Mutating a minibinder against disease resistance protein RPM1

The target is disease resistance protein RPM1 from Vigna, possibly a single domain of it.

Target sequence: MDSLKGALGGNPCLRSLWIGKMDAECFPNEGLLPLSLTSLAISHCRNLKELDYKGLHQLSSLKTLSLCLCSNLQCLPEEGLPKSVSYLEIGECPLLKERCQKEGGKDWKKIAHIVTVKIW

Starting binder: QEHVYIVPEYYEFAKKHPKFEKKFAKKNKKMDKIFKKNGFFGSKSKEFNKLDDEMQALYDEVLKSQ

Backbone model:
């Protein structure tokens, strides 16, 4: 996490962040991501099991969330996603895909209000 | 820079390997240009994955040269 803080700390104008191949099991830590962020993409994070709502809830400008190729990502936060999110993409995340199915998915209620949802 | 591509493992590696750092920074700038040109984020995951593969190959090459 210290290395990621270093990579982010020198860019106060950051709007879009794509993070790949991160080894963390839970992401993001509280206060890690800049409040200016409007788009977040997480891909190829094979050890990522859960998203940390404490690290997400203050991102009131976040519009776009993309989660791709995160094979062990089990569920969305119990508290849901920031209300500002209007575009959600879930690609090749088999566990999360199952949880987000409209019929019977335990996490559907957390995304049913989102304007654009793409699951593949 | 408003649009950034980060791989934490490459970031730490770059601190110790100036050749890799320069090439990674160049790929990161290319990523930023792609975002600015297309105006769209989520549907470009294939393009970012291809860039990841290119960086992994470079990373492996530098490791072997040590």
């Amino acid at each position: 996490m210290d290395s990621l803080k270093g990579a982010l700390g020198g860019n106060p104008c950051l709007r879009s962040l794509w993070i790949g191949k991160m080894d963390a099991e839970c992401f993001p830590n509280e206060g890690l991501l800049p409040l200016s962020l409007t788009s977040l993409a997480i891909s190829h994070c094979r050890n990522l099991k859960e998203l940390d709502y404490k690290g997400l809830h203050q991102l009131s400008s976040l519009k776009t969330l993309s989660l791709c190729l995160c094979s062990n990502l089990q569920c969305l936060p119990e508290e849901g996603l920031p209300k500002s999110v209007s575009y959600l993409e879930i690609g090749e995340c088999p566990l999360l895909k199952e949880r987000c199915q409209k019929e019977g998915g335990k996490d559907w209620k957390k995304i049913a209000h989102i304007v654009t949802v793409k699951i593949w | 820079q408003e649009h950034v591509y980060i791989v934490p493992e490459y970031y730490e590696f770059a601190k110790k390997h100036p050749k890799f750092e320069k090439k990674f920074a160049k790929k990161n700038k290319k990523m930023d240009k792609i975002f600015k040109k297309n105006g769209f984020f989520g549907s470009k995951s294939k393009e970012f994955n291809k860039l990841d593969d290119e960086m992994q190959a470079l990373y492996d090459e530098v490791l072997k040269s040590q």

All structures and binding outcomes here are computed predictions, and none has been measured.

1. Would leucine in place of binder Tyr5 and tyrosine in place of Phe48 weaken predicted binding relative to the start, our first working design? Both old rings rest against target Trp18. Yes, predicted binding is weaker, and the mutations are dropped. No reliable pose emerges, so disturbed packing around Trp18 is only a guess.

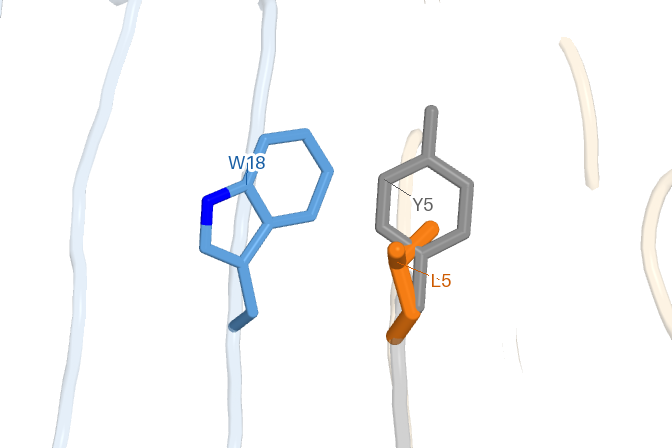
Leucine in place of Tyr5 near target Trp18, with the old side chain gray, the new one orange and the target blue. Throughout, dashed lines are the polar contacts of just the one model drawn; the text follows the consensus of the predictions, so the two can differ.

2. Do lysine in place of Phe40 and glutamine in place of Ser45 strengthen modelled binding? Phe40, in the third helix, touches target Tyr87, while Ser45, in a loop, has no steady partner. No, predicted binding stays about the same, and neither is kept. Lys40 still meets Tyr87, and Gln45 hydrogen-bonds to target Ser66 and touches Cys68 and Trp120. Added contacts need not bring a gain.

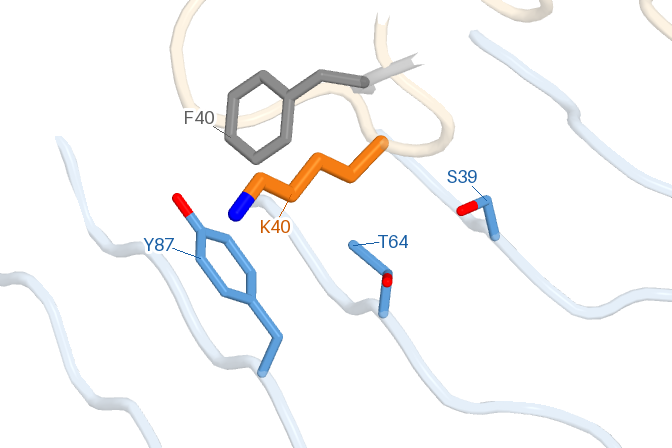
Lysine in place of Phe40, with target Ser39, Thr64 and Tyr87.

3. Is complex formation predicted to be favoured or disfavoured by alanine in place of Gly42 and arginine in place of Ser43, third-helix residues without steady target contacts? It is predicted to be favoured, and both join the working design. Arg43 hydrogen-bonds to target Ser66 and forms a salt bridge with Glu89. Ala42 makes no steady contact but may stabilise the helix, so either mutation could contribute.

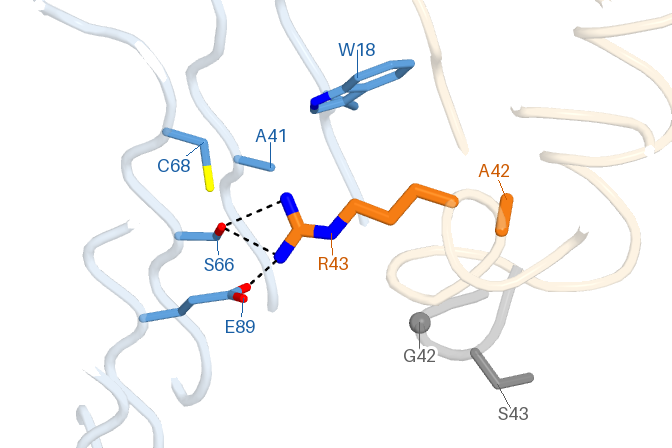
Alanine in place of Gly42 and arginine in place of Ser43 near target Ser66 and Glu89, with the old binder overlaid on the new pose.

4. Is the target expected to be held more firmly with asparagine in place of Ile6 and tyrosine in place of Phe48? Ile6, on the binder's strand, touches target Ser3, Leu4 and Ile19 and pairs its backbone with Trp18 and Gly20. Phe48 now has no steady contact. No, the predicted hold is far weaker, and both are discarded. There is no dependable pose, but a polar amide probably suits Ile6's largely hydrophobic surroundings poorly.

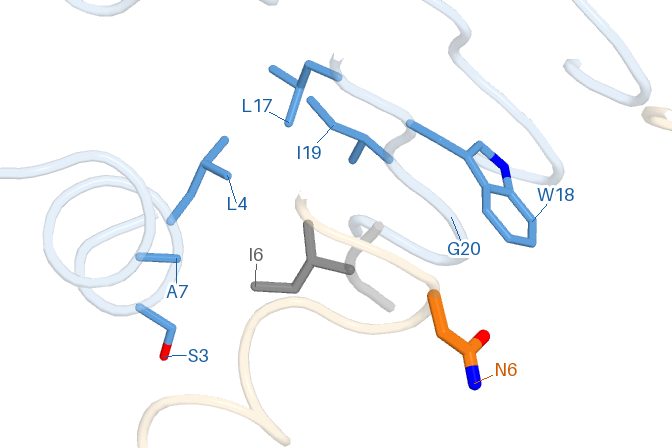
Asparagine in place of Ile6, with target Leu4, Leu17 and Ile19.

5. Would the design be predicted to bind less well with methionine in place of His3 and leucine in place of Phe35? His3, on the strand, hydrogen-bonds to target Ser16, and Phe35, in the second helix, lies against Ser16 and Trp18. No, it is predicted to bind better, and both are kept. Met3 touches Ser16 and Trp18, and Leu35 retains Trp18. The pose shifts and the binder's first two residues lose backbone hydrogen bonds, a cost that new nonpolar packing may outweigh.

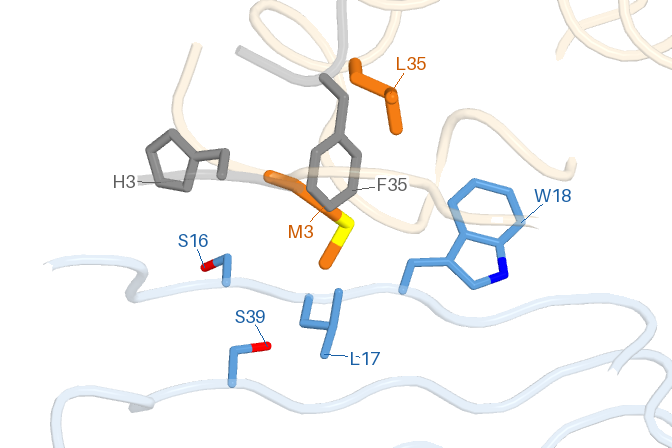
Methionine in place of His3 and leucine in place of Phe35, with target Ser16 and Trp18.

6. Does predicted binding strengthen with threonine in place of Glu2, which only grazes target Ser16, and histidine in place of Leu35, which leans on target Trp18? No, computed binding gets far weaker, and the working design stands. The variant cannot be placed with confidence. One possibility is that histidine is too polar to replace leucine against the tryptophan ring.

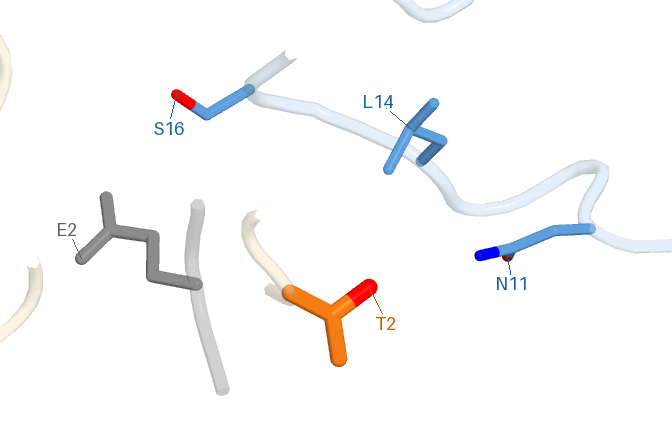
Threonine in place of Glu2, with target Asn11, Leu14 and Ser16.

7. Is the modelled complex favoured or disfavoured by tyrosine in place of Glu2, glutamine in place of Met3 and isoleucine in place of Val7? Glu2 brushes target Ser16, Met3 meets Ser16 and Trp18, and Val7, just past the strand, touches target Lys21. It is strongly disfavoured in the prediction, and all three are dropped. With no trustworthy pose, the cause remains open.

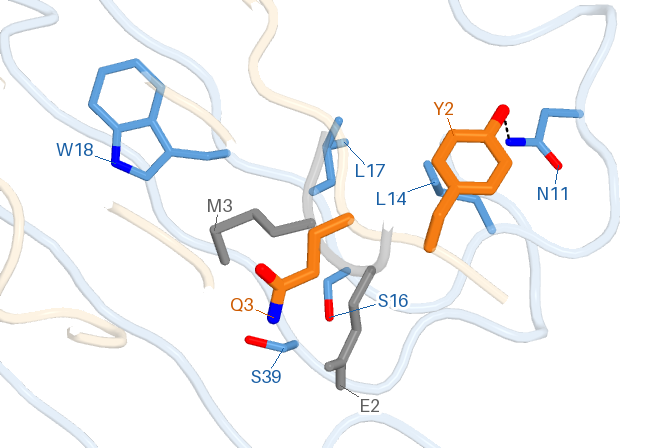
Tyrosine in place of Glu2 and glutamine in place of Met3, with target Ser16 and Trp18.

8. Are serine in place of Val4, phenylalanine in place of Tyr10 and tryptophan in place of Arg43 expected to leave the target more firmly bound? Val4, on the strand, touches target Leu14, Tyr10 hydrogen-bonds to target Lys21, and Arg43 lies on target Trp18 while pairing with Glu89. No, it is predicted to be bound far less firmly, so none is kept. Ser4 retains backbone pairing but loses Leu14, Phe10 has no steady contact, and Trp43 keeps only Trp18. Any of these losses could matter.

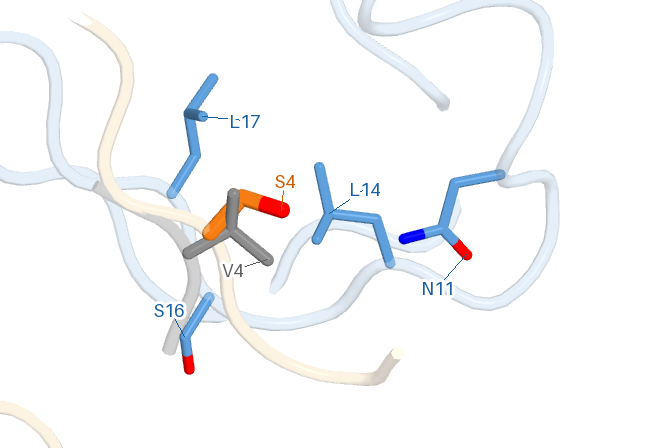
Serine in place of Val4, with target Asn11, Leu14 and Leu17.

9. Would computed binding suffer with glutamine in place of Glu9 and tryptophan in place of Tyr10? In the first helix, Glu9 sits near the like charge of target Asp23, and Tyr10 hydrogen-bonds to target Lys21. No, predicted binding improves, and both carry forward. Gln9 hydrogen-bonds to the backbone of Lys21, while Trp10 lies against that residue. Relief of charge repulsion and a broad ring beside the lysine are both plausible reasons.

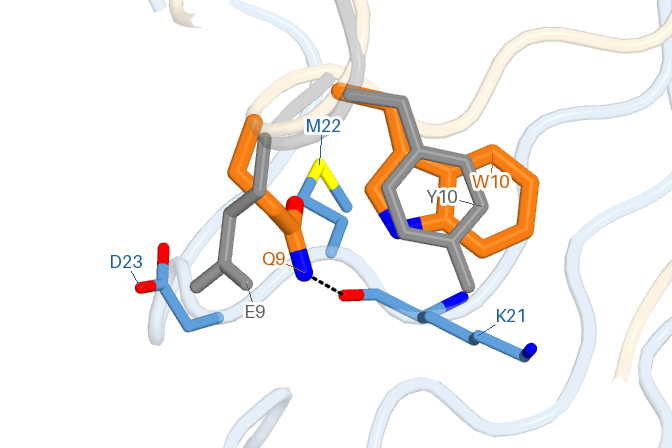
Glutamine in place of Glu9 and tryptophan in place of Tyr10, with target Lys21 and Asp23.

10. Do tyrosine in place of Met3 and proline in place of Gln9 strengthen predicted binding? Met3 contacts target Ser16 and Trp18, and Gln9 bonds to the backbone of target Lys21. No, modelled binding is far weaker, and neither stays. Tyr3 touches only Ser16, and Pro9 meets Lys21 without the hydrogen bond. Proline cannot donate such a bond and restricts the backbone, which may explain the loss.

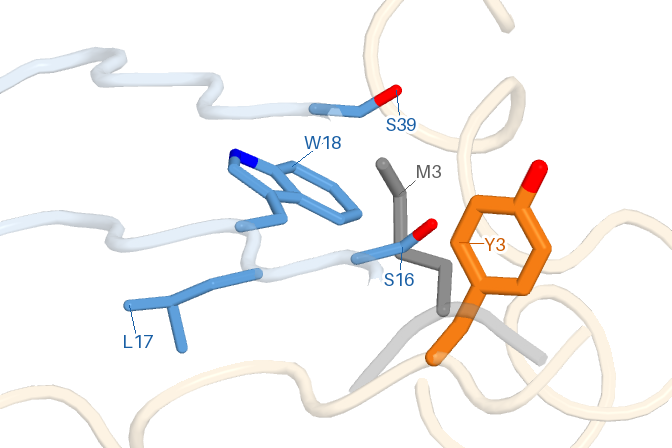
Tyrosine in place of Met3, with target Ser16 and Trp18.

11. Is complex formation expected to be favoured or disfavoured by glutamine in place of Val4, aspartate in place of Ala25 and phenylalanine in place of Leu35? Val4 touches target Leu14, Leu35 touches target Trp18, and Ala25 has no steady partner. The prediction favours it, and all three are adopted. Gln4 keeps Leu14 and the backbone pairing while adding a hydrogen bond to target Asn11. Phe35 spans target Ser16, Leu17 and Trp18, Asp25 makes no steady contact, and the binder's first two residues regain their backbone bonds. The gain may be shared among these changes.

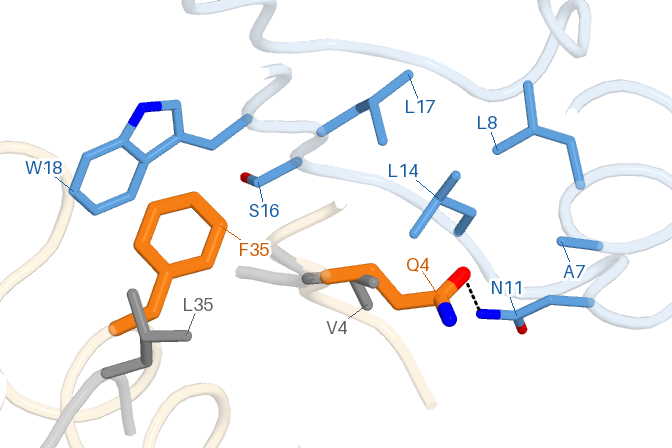
Glutamine in place of Val4 and phenylalanine in place of Leu35, with target Asn11, Leu14 and Trp18.

12. Is the target predicted to be gripped more firmly with tyrosine in place of both Met3 and Arg43? Met3 now touches only target Ser16, while Arg43 engages target Trp18 and Glu89. No, the computed grip is about as firm, and the working design is unchanged. Tyr3 keeps Ser16, and Tyr43 keeps Trp18 without the salt bridge. That bridge may be dispensable, or Tyr3 may offset its loss.

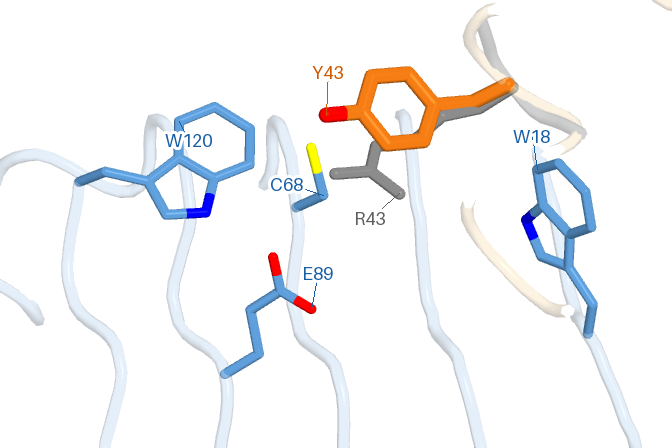
Tyrosine in place of Arg43, with target Trp18 and Glu89.

13. Would the design be expected to bind less well with phenylalanine in place of Tyr5 and valine in place of Phe40? Tyr5 rests on target Trp18, and Phe40 now covers target Trp18, Ala41, Ser43, Ser66 and Cys68. Yes, it is predicted to bind far less well, and both are rejected. Phe5 still touches Trp18, but Val40 meets target Ser39, Leu40 and Ala41. Valine may be too short for the old patch. Lysine was tolerated in step 2, but position 40 then faced target Tyr87.

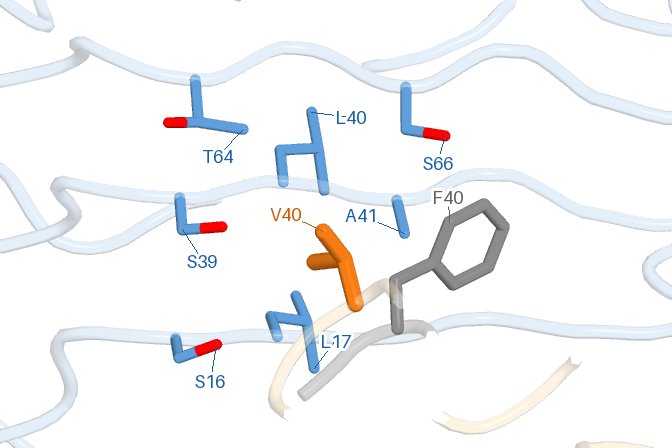
Valine in place of Phe40, with target Ser39, Leu40 and Ala41.

14. Is modelled binding strengthened by alanine in place of Val7, which touches target Lys21, and histidine in place of Lys15, which touches target Ser3 from the first helix? No, predicted binding becomes far weaker, and neither is retained. Both shorter side chains only skim the target, and binder Gln4 loses target Asn11 and Leu14. Reduced packing may unsettle the whole strand.

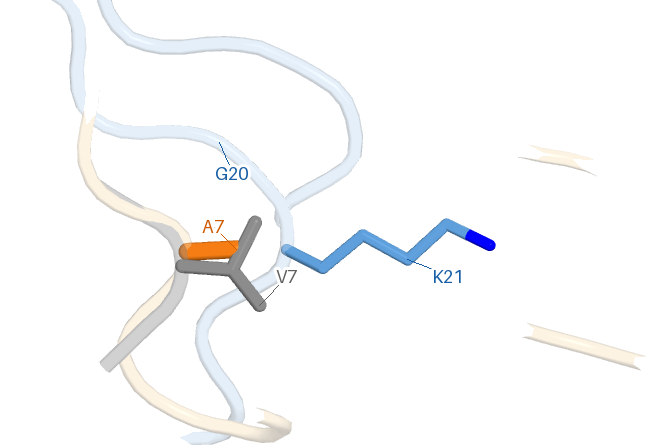
Alanine in place of Val7, with target Gly20 and Lys21.

15. Is the computed complex favoured or disfavoured by glutamine in place of Met3 and glutamate in place of Gln4? Met3 touches target Ser16, while Gln4 engages target Asn11, Leu14 and the target strand's backbone. It is predicted to be heavily disfavoured, and both are dropped. The pose shifts, leaving neither new residue a steady contact. A charge beside Leu14 may be costly, though glutamine at position 3 also featured in the loss at step 7.

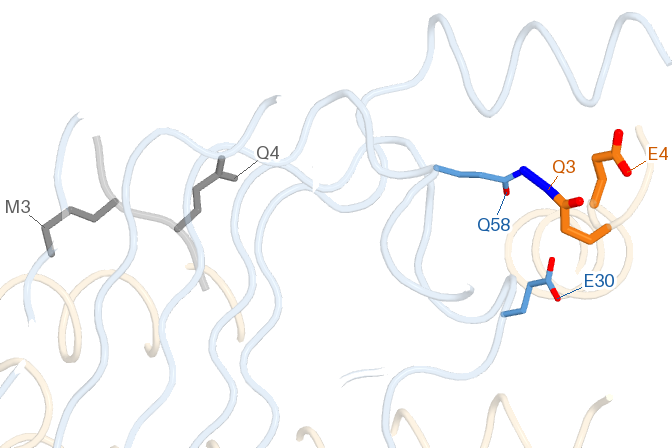
Glutamine in place of Met3 and glutamate in place of Gln4, with target Glu30 and Gln58 and the old binder overlaid on the new pose.

16. Are tyrosine in place of Met3 and alanine in place of Val62 predicted to leave the target more firmly bound? Met3 lies against target Ser16, and Val62, in the fourth helix, has no steady contact. Yes, modelled binding is firmer, and both enter the working design. Tyr3 still touches Ser16 and Ala62 gains no partner, so the contacts do not explain the improvement.

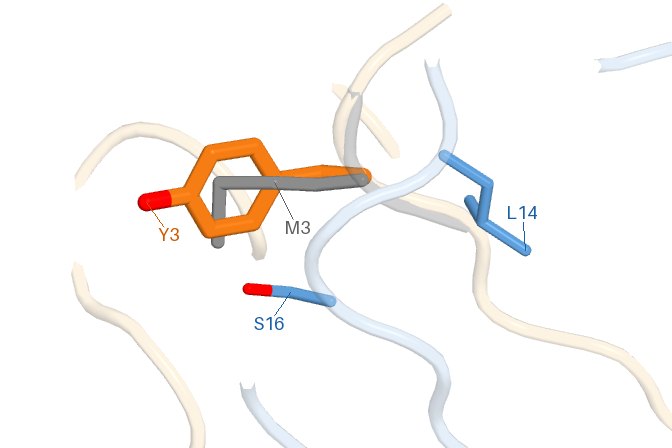
Tyrosine in place of Met3, with target Leu14 and Ser16.

17. Would tyrosine in place of Lys44 and aspartate in place of Ser45 weaken predicted binding? The old residues sit where the third helix ends, without steady target contacts. No, the variant is expected to bind about as well, and it is not adopted. Tyr44 merely brushes target Trp120 and Asp45 finds no partner, probably too little change to matter.

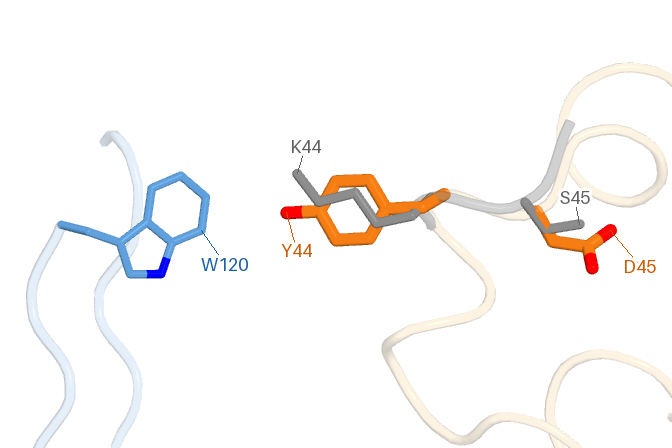
Tyrosine in place of Lys44 and aspartate in place of Ser45, with target Trp120.

18. Do tyrosine in place of Phe35 and histidine in place of Arg43 strengthen computed binding? Phe35 covers target Ser16, Leu17 and Trp18, and Arg43 engages Trp18 and Glu89. No, predicted binding is far weaker, and both are set aside. Tyr35 gains a hydrogen bond to Ser16 but loses Leu17, while His43 keeps only Trp18. Since step 12 tolerated losing the salt bridge, a poorly accommodated hydroxyl at position 35 is a reasonable but unproven suspect.

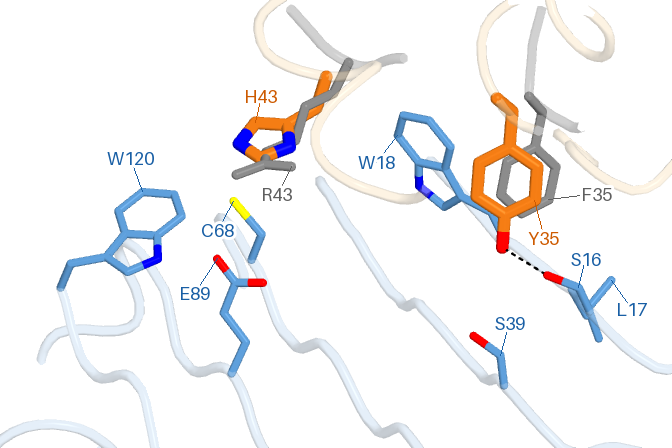
Tyrosine in place of Phe35 and histidine in place of Arg43, with target Ser16, Trp18 and Glu89.

The best design is the one from step 16, predicted to bind far better than the start, with a confidently modelled interface. It carries Tyr3, Gln4, Gln9, Trp10, Asp25, Ala42, Arg43 and Ala62, with position 35 back at phenylalanine.

Final binder: QEYQYIVPQWYEFAKKHPKFEKKFDKKNKKMDKIFKKNGFFARKSKEFNKLDDEMQALYDEALKSQ

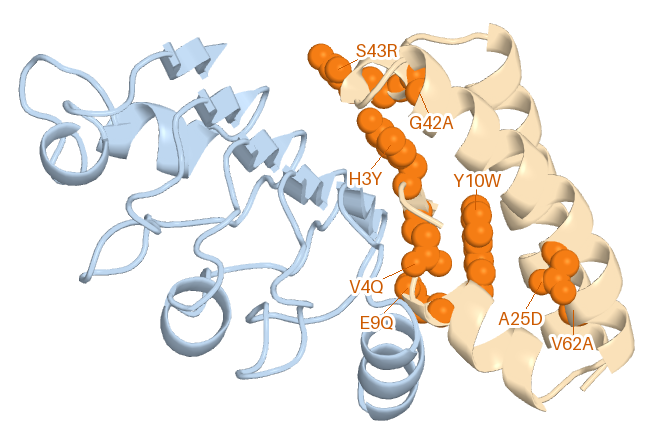
The whole final complex, with the target pale blue, the binder pale orange and side chains that differ from the start as orange spheres.

Against this target, the predictions favour a binder whose residues 2, 4 and 6 pair with the target backbone between Arg15 and Gly20. They favour hydrophobic Ile6 against target Leu4, Leu17 and Ile19, and a neutral residue at position 4 that reaches target Leu14, with glutamine also bonding to Asn11. Tyrosine or methionine suits position 3. Target Trp18 is the hub, surrounded by binder Tyr5, Phe35, Phe40, Ala42, Phe48 and Arg43, the last also pairing with target Glu89. Target Lys21 is held by packing from binder Val7 and Trp10 and polar contacts from Gln9, Asp52 and Gln56.

Because the mutations came in groups, the warnings are tentative. The predictions argue against glutamine at binder position 3, serine or glutamate at 4, asparagine at 6, a negative charge or proline at 9, polar rings at 35, valine at 40 and tyrosine at 48. They also favour leaving Tyr5 and Val7 as they are.